Engineer: The target is a phasin family protein from Balneatrix alpica, possibly just one domain of it, with this sequence: MFDKYFADFNKTLNPLNEVMEINKKAFEKLSSTQSAYFTEYFNTLSKQSKALLESKDIKSTVELQLQFAKDAEARLANTLEQNLSTLTEAREAYMSLVEKQLEEVGEFSNAFDLSKFGAPVVNKPKAEAKPKAPAAKAE

The starting design is a 92-residue minibinder: SPEIQERLEELLEEFDAAETPEEAAEIFKEIIQLLASPDNPDMQRAAEEVIERAEEAAKKDPDLEFLKLKLRFLVIQFAFGSAQWEAWKSFQ

The predicted pose of the binder on its target:
């Protein structure tokens, strides 16, 4: 009970906790994709070994080896594509969080003297583009 | 991994020198066991299955050189998967 209350409070007030959650979800998804690749690779290798060892001629044996290699290359390429999609989703989620923080800080900076809180003035991100500002960054 | 590569090379020389199907299958077993990472359950299961099938094939296949060709292909397939697994682990 006490630990749950602290966790909920930190999530509400700590932008670092939100960044950590995004990273955790992306890592879990990448790890799951990699695990599935190896599971499929070795399961397919085992199933193919039966056909390979039962093969009666060299031509069929070579064709099985080449087909396995071709299929393995395709599975690797698909896994790399899925990883790229996962990283793109994480990047978009992170940028959305940054834009939200910049909006909040930008509104305070424009409405209040943020030098009193020790915070730098940041660009207001309502225009959707994140400028290459020289100003400080939100987490 | 240099130690594993040296041992693998020794086993491959022994495999090429094998004079019976049973000897080839036994050396093949040692090769696959060397390649099979203890921390990957799917690799361990595949290792057990391919080893069993190689032992069965050694009893049935009268052509030693054809058996060796098939076993070499399986070593290559297993080694490729094993090397990818070790690379992935080192990235973690």
């Amino acid at each position: 009970m006490f630990d749950k209350y602290f966790a909920d409070f930190n999530k509400t007030l700590n932008p670092l906790n939100e960044v950590m959650e995004i990273n955790k979800k992306a890592f879990e998804k990448l790890s799951s994709t990699q695990s599935a690749y190896f599971t499929e690779y070795f399961n397919t290798l085992s199933k193919q070994s039966k056909a390979l060892l039962e093969s009666k001629d060299i031509k069929s044996t070579v064709e099985l080896q080449l087909q396995f290699a071709k299929d393995a290359e395709a599975r690797l390429a698909n896994t790399l594509e899925q990883n790229l999609s996962t990283l793109t989703e994480a990047r978009e989620a992170y940028m959305s969080l940054v834009e939200k923080q910049l909006e909040e800080v930008g509104e305070f900076s424009n409405a209040f003297d943020l030098s009193k809180f020790g915070a730098p003035v940041v660009n207001k991100p309502k225009a959707e583009a994140k400028p290459k500002a020289p100003a400080a960054k939100a987490e | 991994s240099p130690e594993i590569q040296e041992r693998l090379e020794e086993l491959l020389e022994e495999f090429d020198a094998a004079e019976t199907p049973e000897e080839a299958a036994e050396i093949f077993k040692e090769i696959i066991q060397l390649l099979a990472s203890p921390d990957n359950p799917d690799m361990q299961r595949a290792a057990e299955e391919v080893i069993e099938r190689a032992e069965e094939a050694a009893k049935k296949d009268p052509d030693l050189e054809f058996l060796k060709l098939k076993l070499r292909f399986l070593v290559i397939q297993f080694a490729f998967g094993s090397a990818q697994w070790e690379a992935w682990k080192s990235f973690q």

What is the site like?

Analyst: It is a mostly helical surface running from target L30 to L76, with a short loop at S55 to D57, and it mixes aromatics and leucines with small polar side chains. The binder meets it with helices 3 and 4. All structures and outcomes here are model predictions, and experiments might show something different.

Engineer: The first design changes A to I at position 46, K to W at 70 and Q to M at 92. Binder A46 rests on target F42, while K70 lies against target L52 and L53 and hydrogen-bonds to the backbone of L53 and S55. Binder Q92 has no lasting contact. What happens?

Analyst: Computed binding goes down sharply, and the starting design remains the incumbent. The complex cannot be modelled with confidence. Tryptophan cannot reproduce lysine's hydrogen bonding and isoleucine may crowd its spot, but no single edit can be blamed.

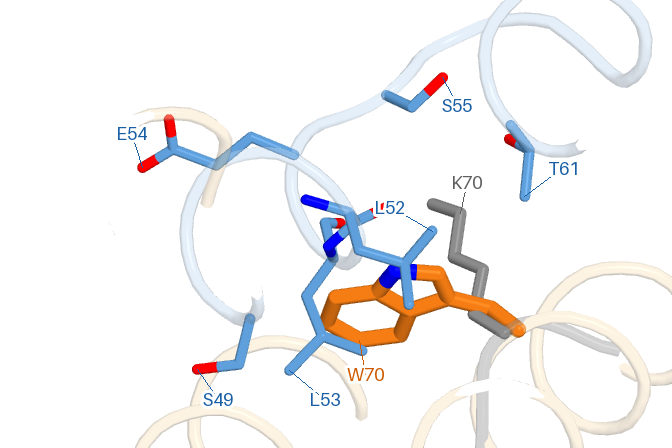
K to W at position 70, overlaid on the earlier pose near target L52, L53 and S55, with the old side chain gray, the new one orange and target residues blue. Each close-up shows one of several predicted models, with close polar atoms joined by dashes; only those that persist from model to model count as bonds in the text.

Engineer: What about D to A at position 42? This helix 3 aspartate touches target T39 and hydrogen-bonds to it.

Analyst: The design is predicted to bind much more tightly and becomes the incumbent. Alanine keeps the contact with T39 without the hydrogen bond. It probably helps by favoring a helix and by removing a charge that is costly to shield from water.

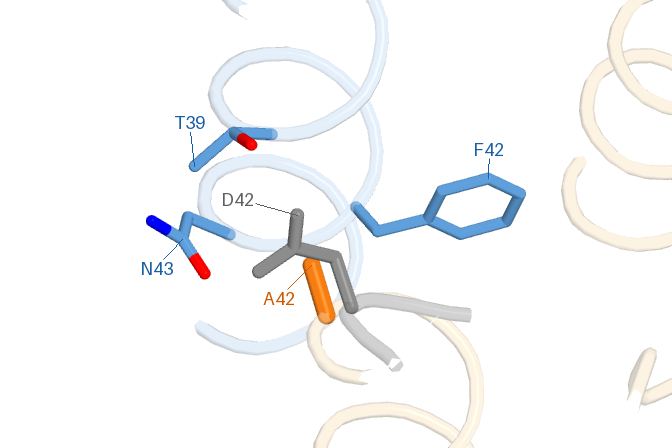
D to A at position 42, with target T39, F42 and N43.

Engineer: And A to S at position 46, where the alanine sits on target F42?

Analyst: That is predicted to be tolerated, with no real gain, so it is not kept. Serine still touches F42 and adds a hydrogen bond to its backbone, which may just repay the cost of burying a hydroxyl.

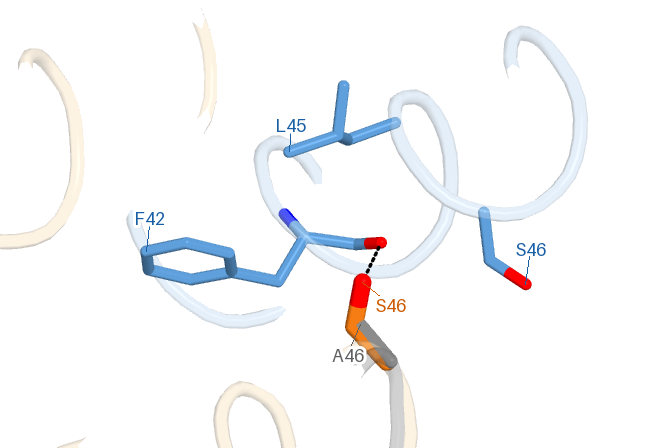
A to S at position 46, with target F42, L45 and S46.

Engineer: How does L to F at position 8 do? That leucine, in helix 1, has no consistent target contact.

Analyst: Computed binding is essentially unchanged, and leucine stays. The phenylalanine does not reach the target either.

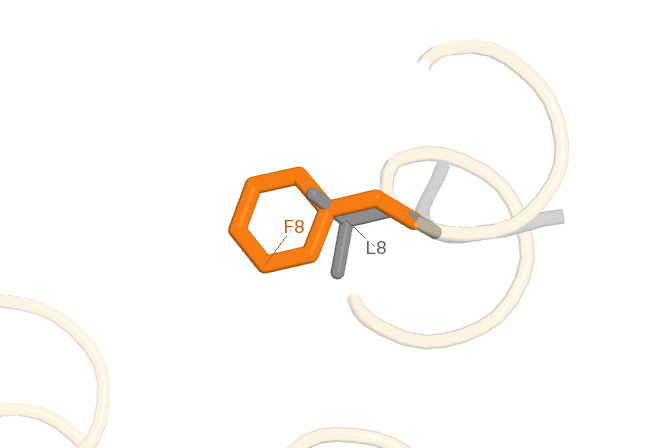
L to F at position 8, with no target residue near enough to draw.

Engineer: Take R to N at position 53. The helix 3 arginine hydrogen-bonds to target S49 and to both side chain and backbone of S46, and it leans on K50.

Analyst: This design is predicted to bind more weakly and is dropped. Asparagine keeps target S49 and K50 but loses both bonds to S46, although binder E49 now presses against that serine. The shorter side chain probably cannot bridge the two serines.

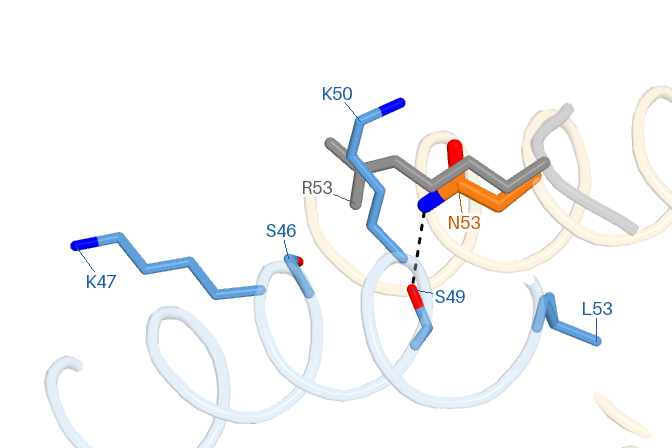
R to N at position 53, with target S46, S49 and K50.

Engineer: Now V to L at position 50, I to E at 76 and Q to D at 77. Binder V50 touches target S49, and I76 has no stable partner. Binder Q77 contacts target L45, F68 and Q65, hydrogen-bonding to Q65 and, through a backbone bond, to Y41.

Analyst: The combination is predicted to be advantageous and becomes the incumbent. Leucine reaches target L45 as well as S49. Aspartate keeps both hydrogen bonds and the L45 and F68 contacts, though it no longer packs against Q65. Binder E76 stays off the target, and A42 drifts from target T39. Extra hydrophobic packing is a plausible reason, but the credit cannot be divided.

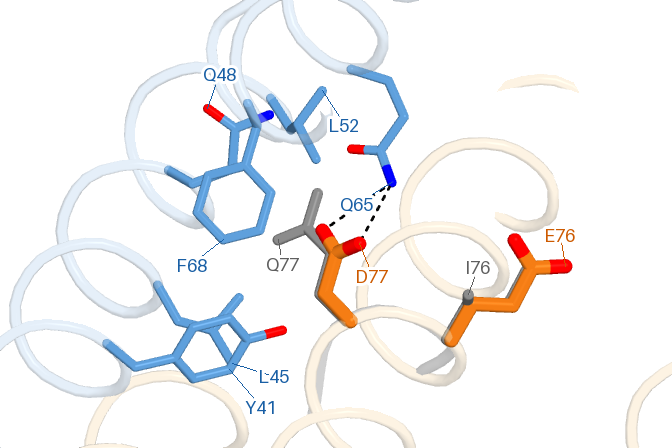
Q to D at position 77 and I to E at 76, with target Y41, L45, Q65 and F68.

Engineer: What follows from F to Y at position 73, D to K at 77 and F to P at 78? In helix 4, F73 meets target L52, T61 and Q65, D77 has the contacts just described, and F78 covers target F42 and L45.

Analyst: The design is far inferior by the score and is discarded. No reliable pose emerges. Proline may disrupt the helix, and lysine puts a long, oppositely charged side chain at a busy position, but these effects are not separated.

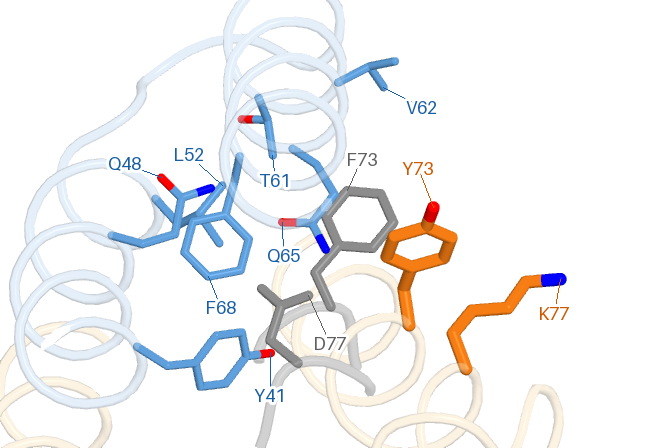
F to Y at position 73 and D to K at 77, overlaid on the earlier pose near target Y41, L52, Q65 and F68.

Engineer: Consider A to R at position 42, L to M at 50 and K to M at 70. Binder A42 only grazes target T39 and F42, L50 touches target L45 and S49, and K70 bonds to the backbone at target L53 and S55.

Analyst: These are predicted to be severely damaging, so the incumbent stands. The binder's placement is uncertain. This design and the tryptophan one both lose the amine at position 70, which suggests its hydrogen bonds matter, though other edits accompany it each time.

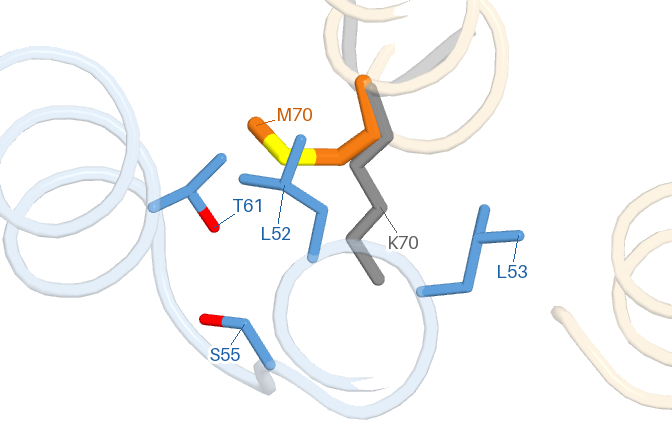
K to M at position 70, overlaid on the earlier pose near target L52, L53 and S55.

Engineer: What about F to H at position 73 alone, where the ring lies against target L52, T61 and Q65?

Analyst: Computed binding holds level, and phenylalanine stays. Histidine retains only Q65. Binder L50 loses target L45 and binder F66 loses T61, while A42 regains T39. The contacts do not explain why these losses cost so little.

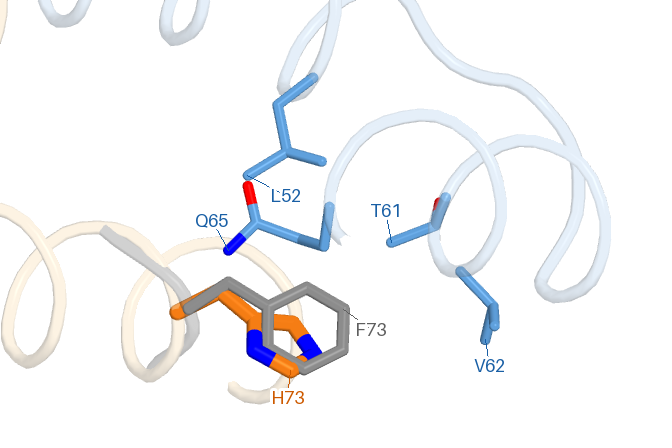
F to H at position 73, with target L52, T61 and Q65.

Engineer: Next come R to E at position 45, L to I at 50 and F to I at 80. Binder R45 now just brushes target N43, L50 meets target L45 and S49, and F80 rests on target Y41.

Analyst: The set is predicted to be tolerated but does not displace the incumbent. Glutamate makes no lasting contact, I50 adds target S46, I80 hardly reaches Y41, and binder K70 gains packing against target S55. Small gains and losses may cancel.

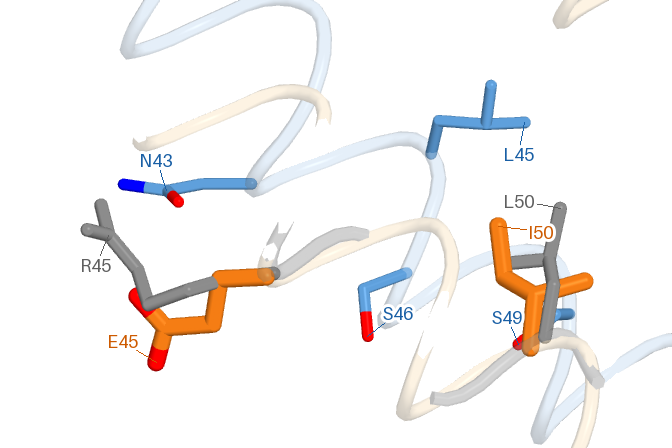
L to I at position 50 and R to E at 45, with target N43, L45, S46 and S49.

Engineer: And F to P at position 80, replacing that ring on target Y41?

Analyst: Computed binding goes down, and the edit is rejected. Proline scarcely touches Y41, and binder W88 loses target S31, though A42 regains T39. Since isoleucine gives up much the same contact in a tolerated design, the likelier problem is proline distorting helix 4.

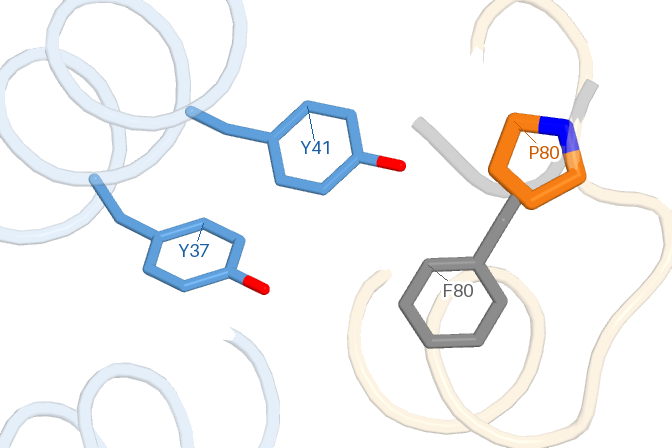
F to P at position 80, with target Y37 and Y41.

Engineer: How about F to I at position 78, which spans target F42 and L45?

Analyst: It is about equal by the score and is not adopted. Isoleucine holds L45 and releases F42, which binder N40 now touches, perhaps in compensation.

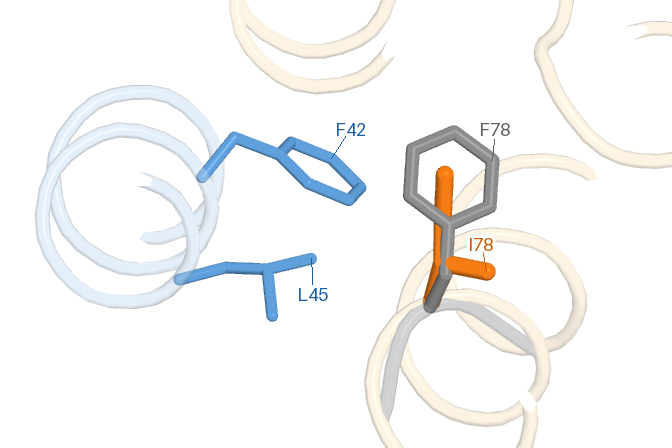
F to I at position 78, with target F42 and L45.

Engineer: Take R to M at position 53. The arginine bonds to target S46 and S49 and lies along S49 and K50.

Analyst: The design is predicted to bind far more weakly, so arginine stays. The pose shifts, and methionine finds no consistent partner. It has length but cannot donate side-chain hydrogen bonds, which suggests that polar contact with the serines helps position the binder.

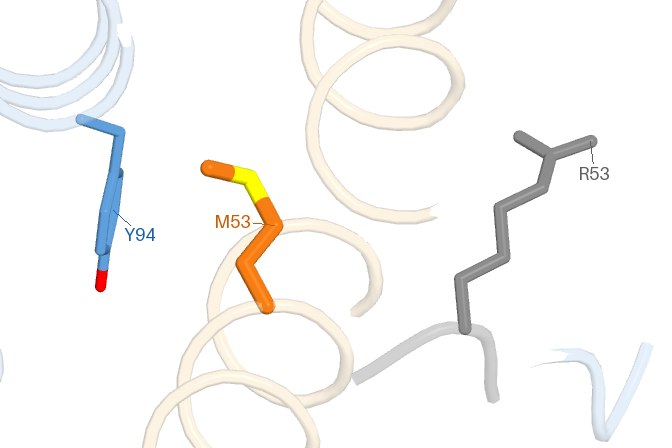
R to M at position 53, with the old binder overlaid on the new pose and target Y94 drawn.

Engineer: What does F to M at position 78 do, again starting from the ring on target F42 and L45?

Analyst: Computed binding hardly moves, and the incumbent remains. Methionine touches both residues. Together with the isoleucine result, this suggests that a sizeable hydrophobic side chain suffices, aromatic or not.

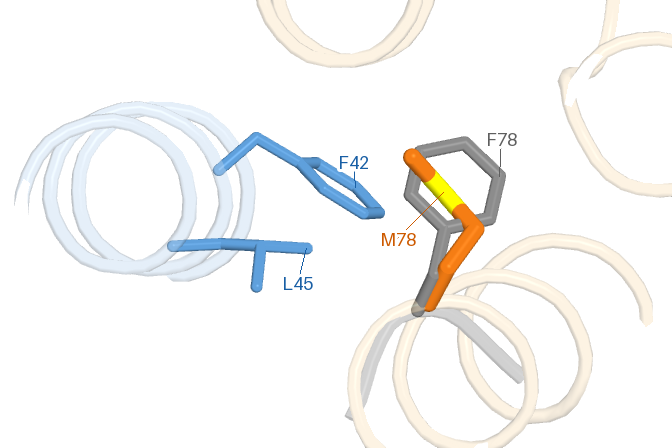
F to M at position 78, with target F42 and L45.

Engineer: Now R to N at position 53, L to F at 69 and F to L at 73. Binder R53 bridges target S46 and S49, L69 touches target I58, and F73 meets target L52, T61 and Q65.

Analyst: Together they are predicted to be tolerated, but none is carried forward. N53 bonds only to S49, F69 moves to T61, and L73 keeps just Q65. Binder E49, L71 and W88 gain target S46, L53 and L30 respectively, while K70 loses L52. The asparagine edit alone is damaging in an earlier incumbent, so repacking may offset it here.

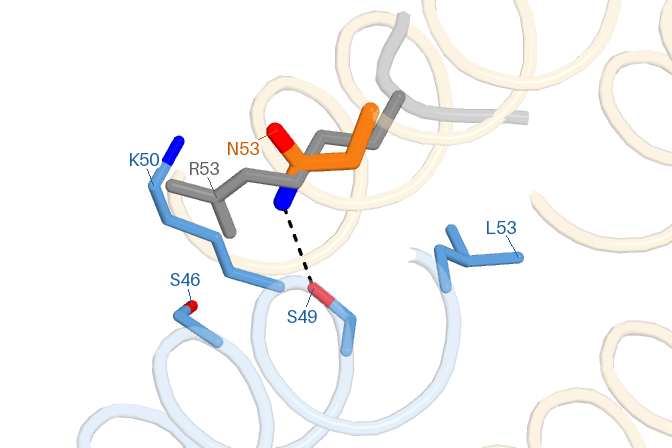
R to N at position 53, with target S46, S49 and K50.

Engineer: What of A to P at position 46, L to F at 74 and W to F at 88? Binder A46 touches target F42, L74 nestles among target S49, L52 and L53, and W88 covers target S31, Q34 and F38.

Analyst: This design is inferior by the score and is set aside. P46 and F74 keep the same partners, but F88 retains only Q34. Binder F66 loses target S55, while A42, L50 and K70 each gain a contact. The smaller ring at 88 or a proline in helix 3 could be responsible.

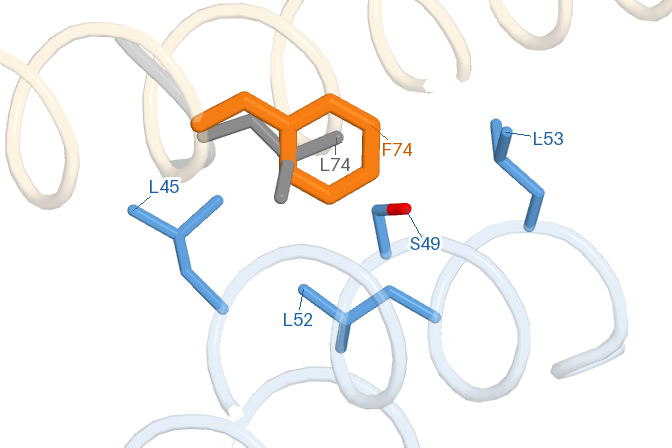
L to F at position 74, with target S49, L52 and L53.

Engineer: And R to Y at position 53, F to L at 73 and D to Q at 77? Binder R53 bonds to the two target serines, F73 meets target L52, T61 and Q65, and D77 bonds to target Y41 and Q65 while touching L45 and F68.

Analyst: Computed binding goes down, leaving the incumbent in place. Tyrosine lies on S49 and K50 without hydrogen bonds, leucine keeps only Q65, and glutamine matches aspartate's contacts. Binder A42 gains target T39, and E49 and L50 gain S46. The lost bonds at position 53 are a likely contributor, though that edit is not isolated.

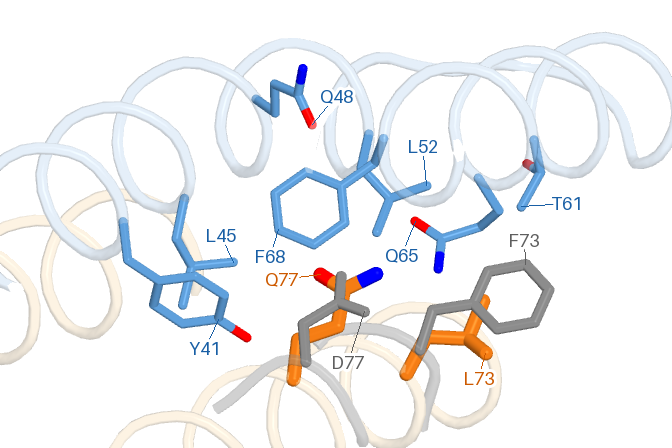
D to Q at position 77 and F to L at 73, with target Y41, L45, L52, Q65 and F68.

Engineer: Which design is best overall?

Analyst: The one with D to A at position 42, V to L at 50, I to E at 76 and Q to D at 77. It is predicted to bind much more tightly than the start, with a confidently modelled interface. Its sequence is: SPEIQERLEELLEEFDAAETPEEAAEIFKEIIQLLASPDNPAMQRAAEELIERAEEAAKKDPDLEFLKLKLRFLVEDFAFGSAQWEAWKSFQ

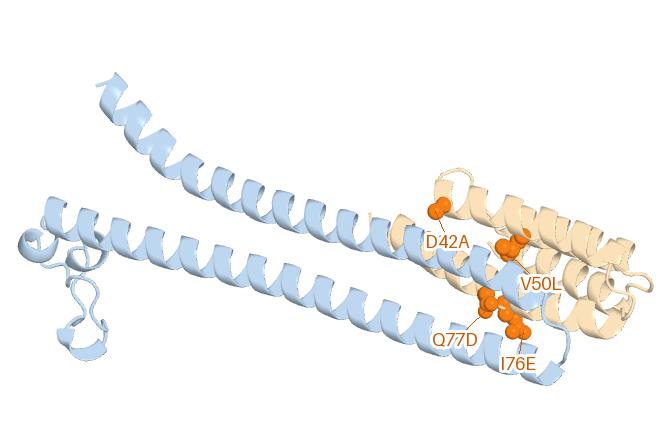
The whole final complex, with the target pale blue, the binder pale orange and side chains that differ from the start as orange spheres.

Engineer: So what does this target want from a binder?

Analyst: The predictions favor broad hydrophobic coverage held in place by a few polar contacts. Arginine at binder position 53 bridges target S46 and S49. Lysine at 70 bonds to the backbone by the target's loop, and aspartate at 77 bonds to target Q65, though neither is edited alone.

For packing, they favor leucine or isoleucine at binder position 50 and a sizeable hydrophobic side chain at 78, both over target L45. Binder L74 covers target L52 and L53, F66 covers the loop, and W85 and W88 cover target F38, though their individual worth is untested. Alanine beats aspartate at 42, alanine or serine suits 46, and 73 accepts some variation.

The things to avoid are proline in the binding helices, side chains that make no hydrogen bonds at 53 and, more tentatively, hydrophobic replacements for the lysine at 70.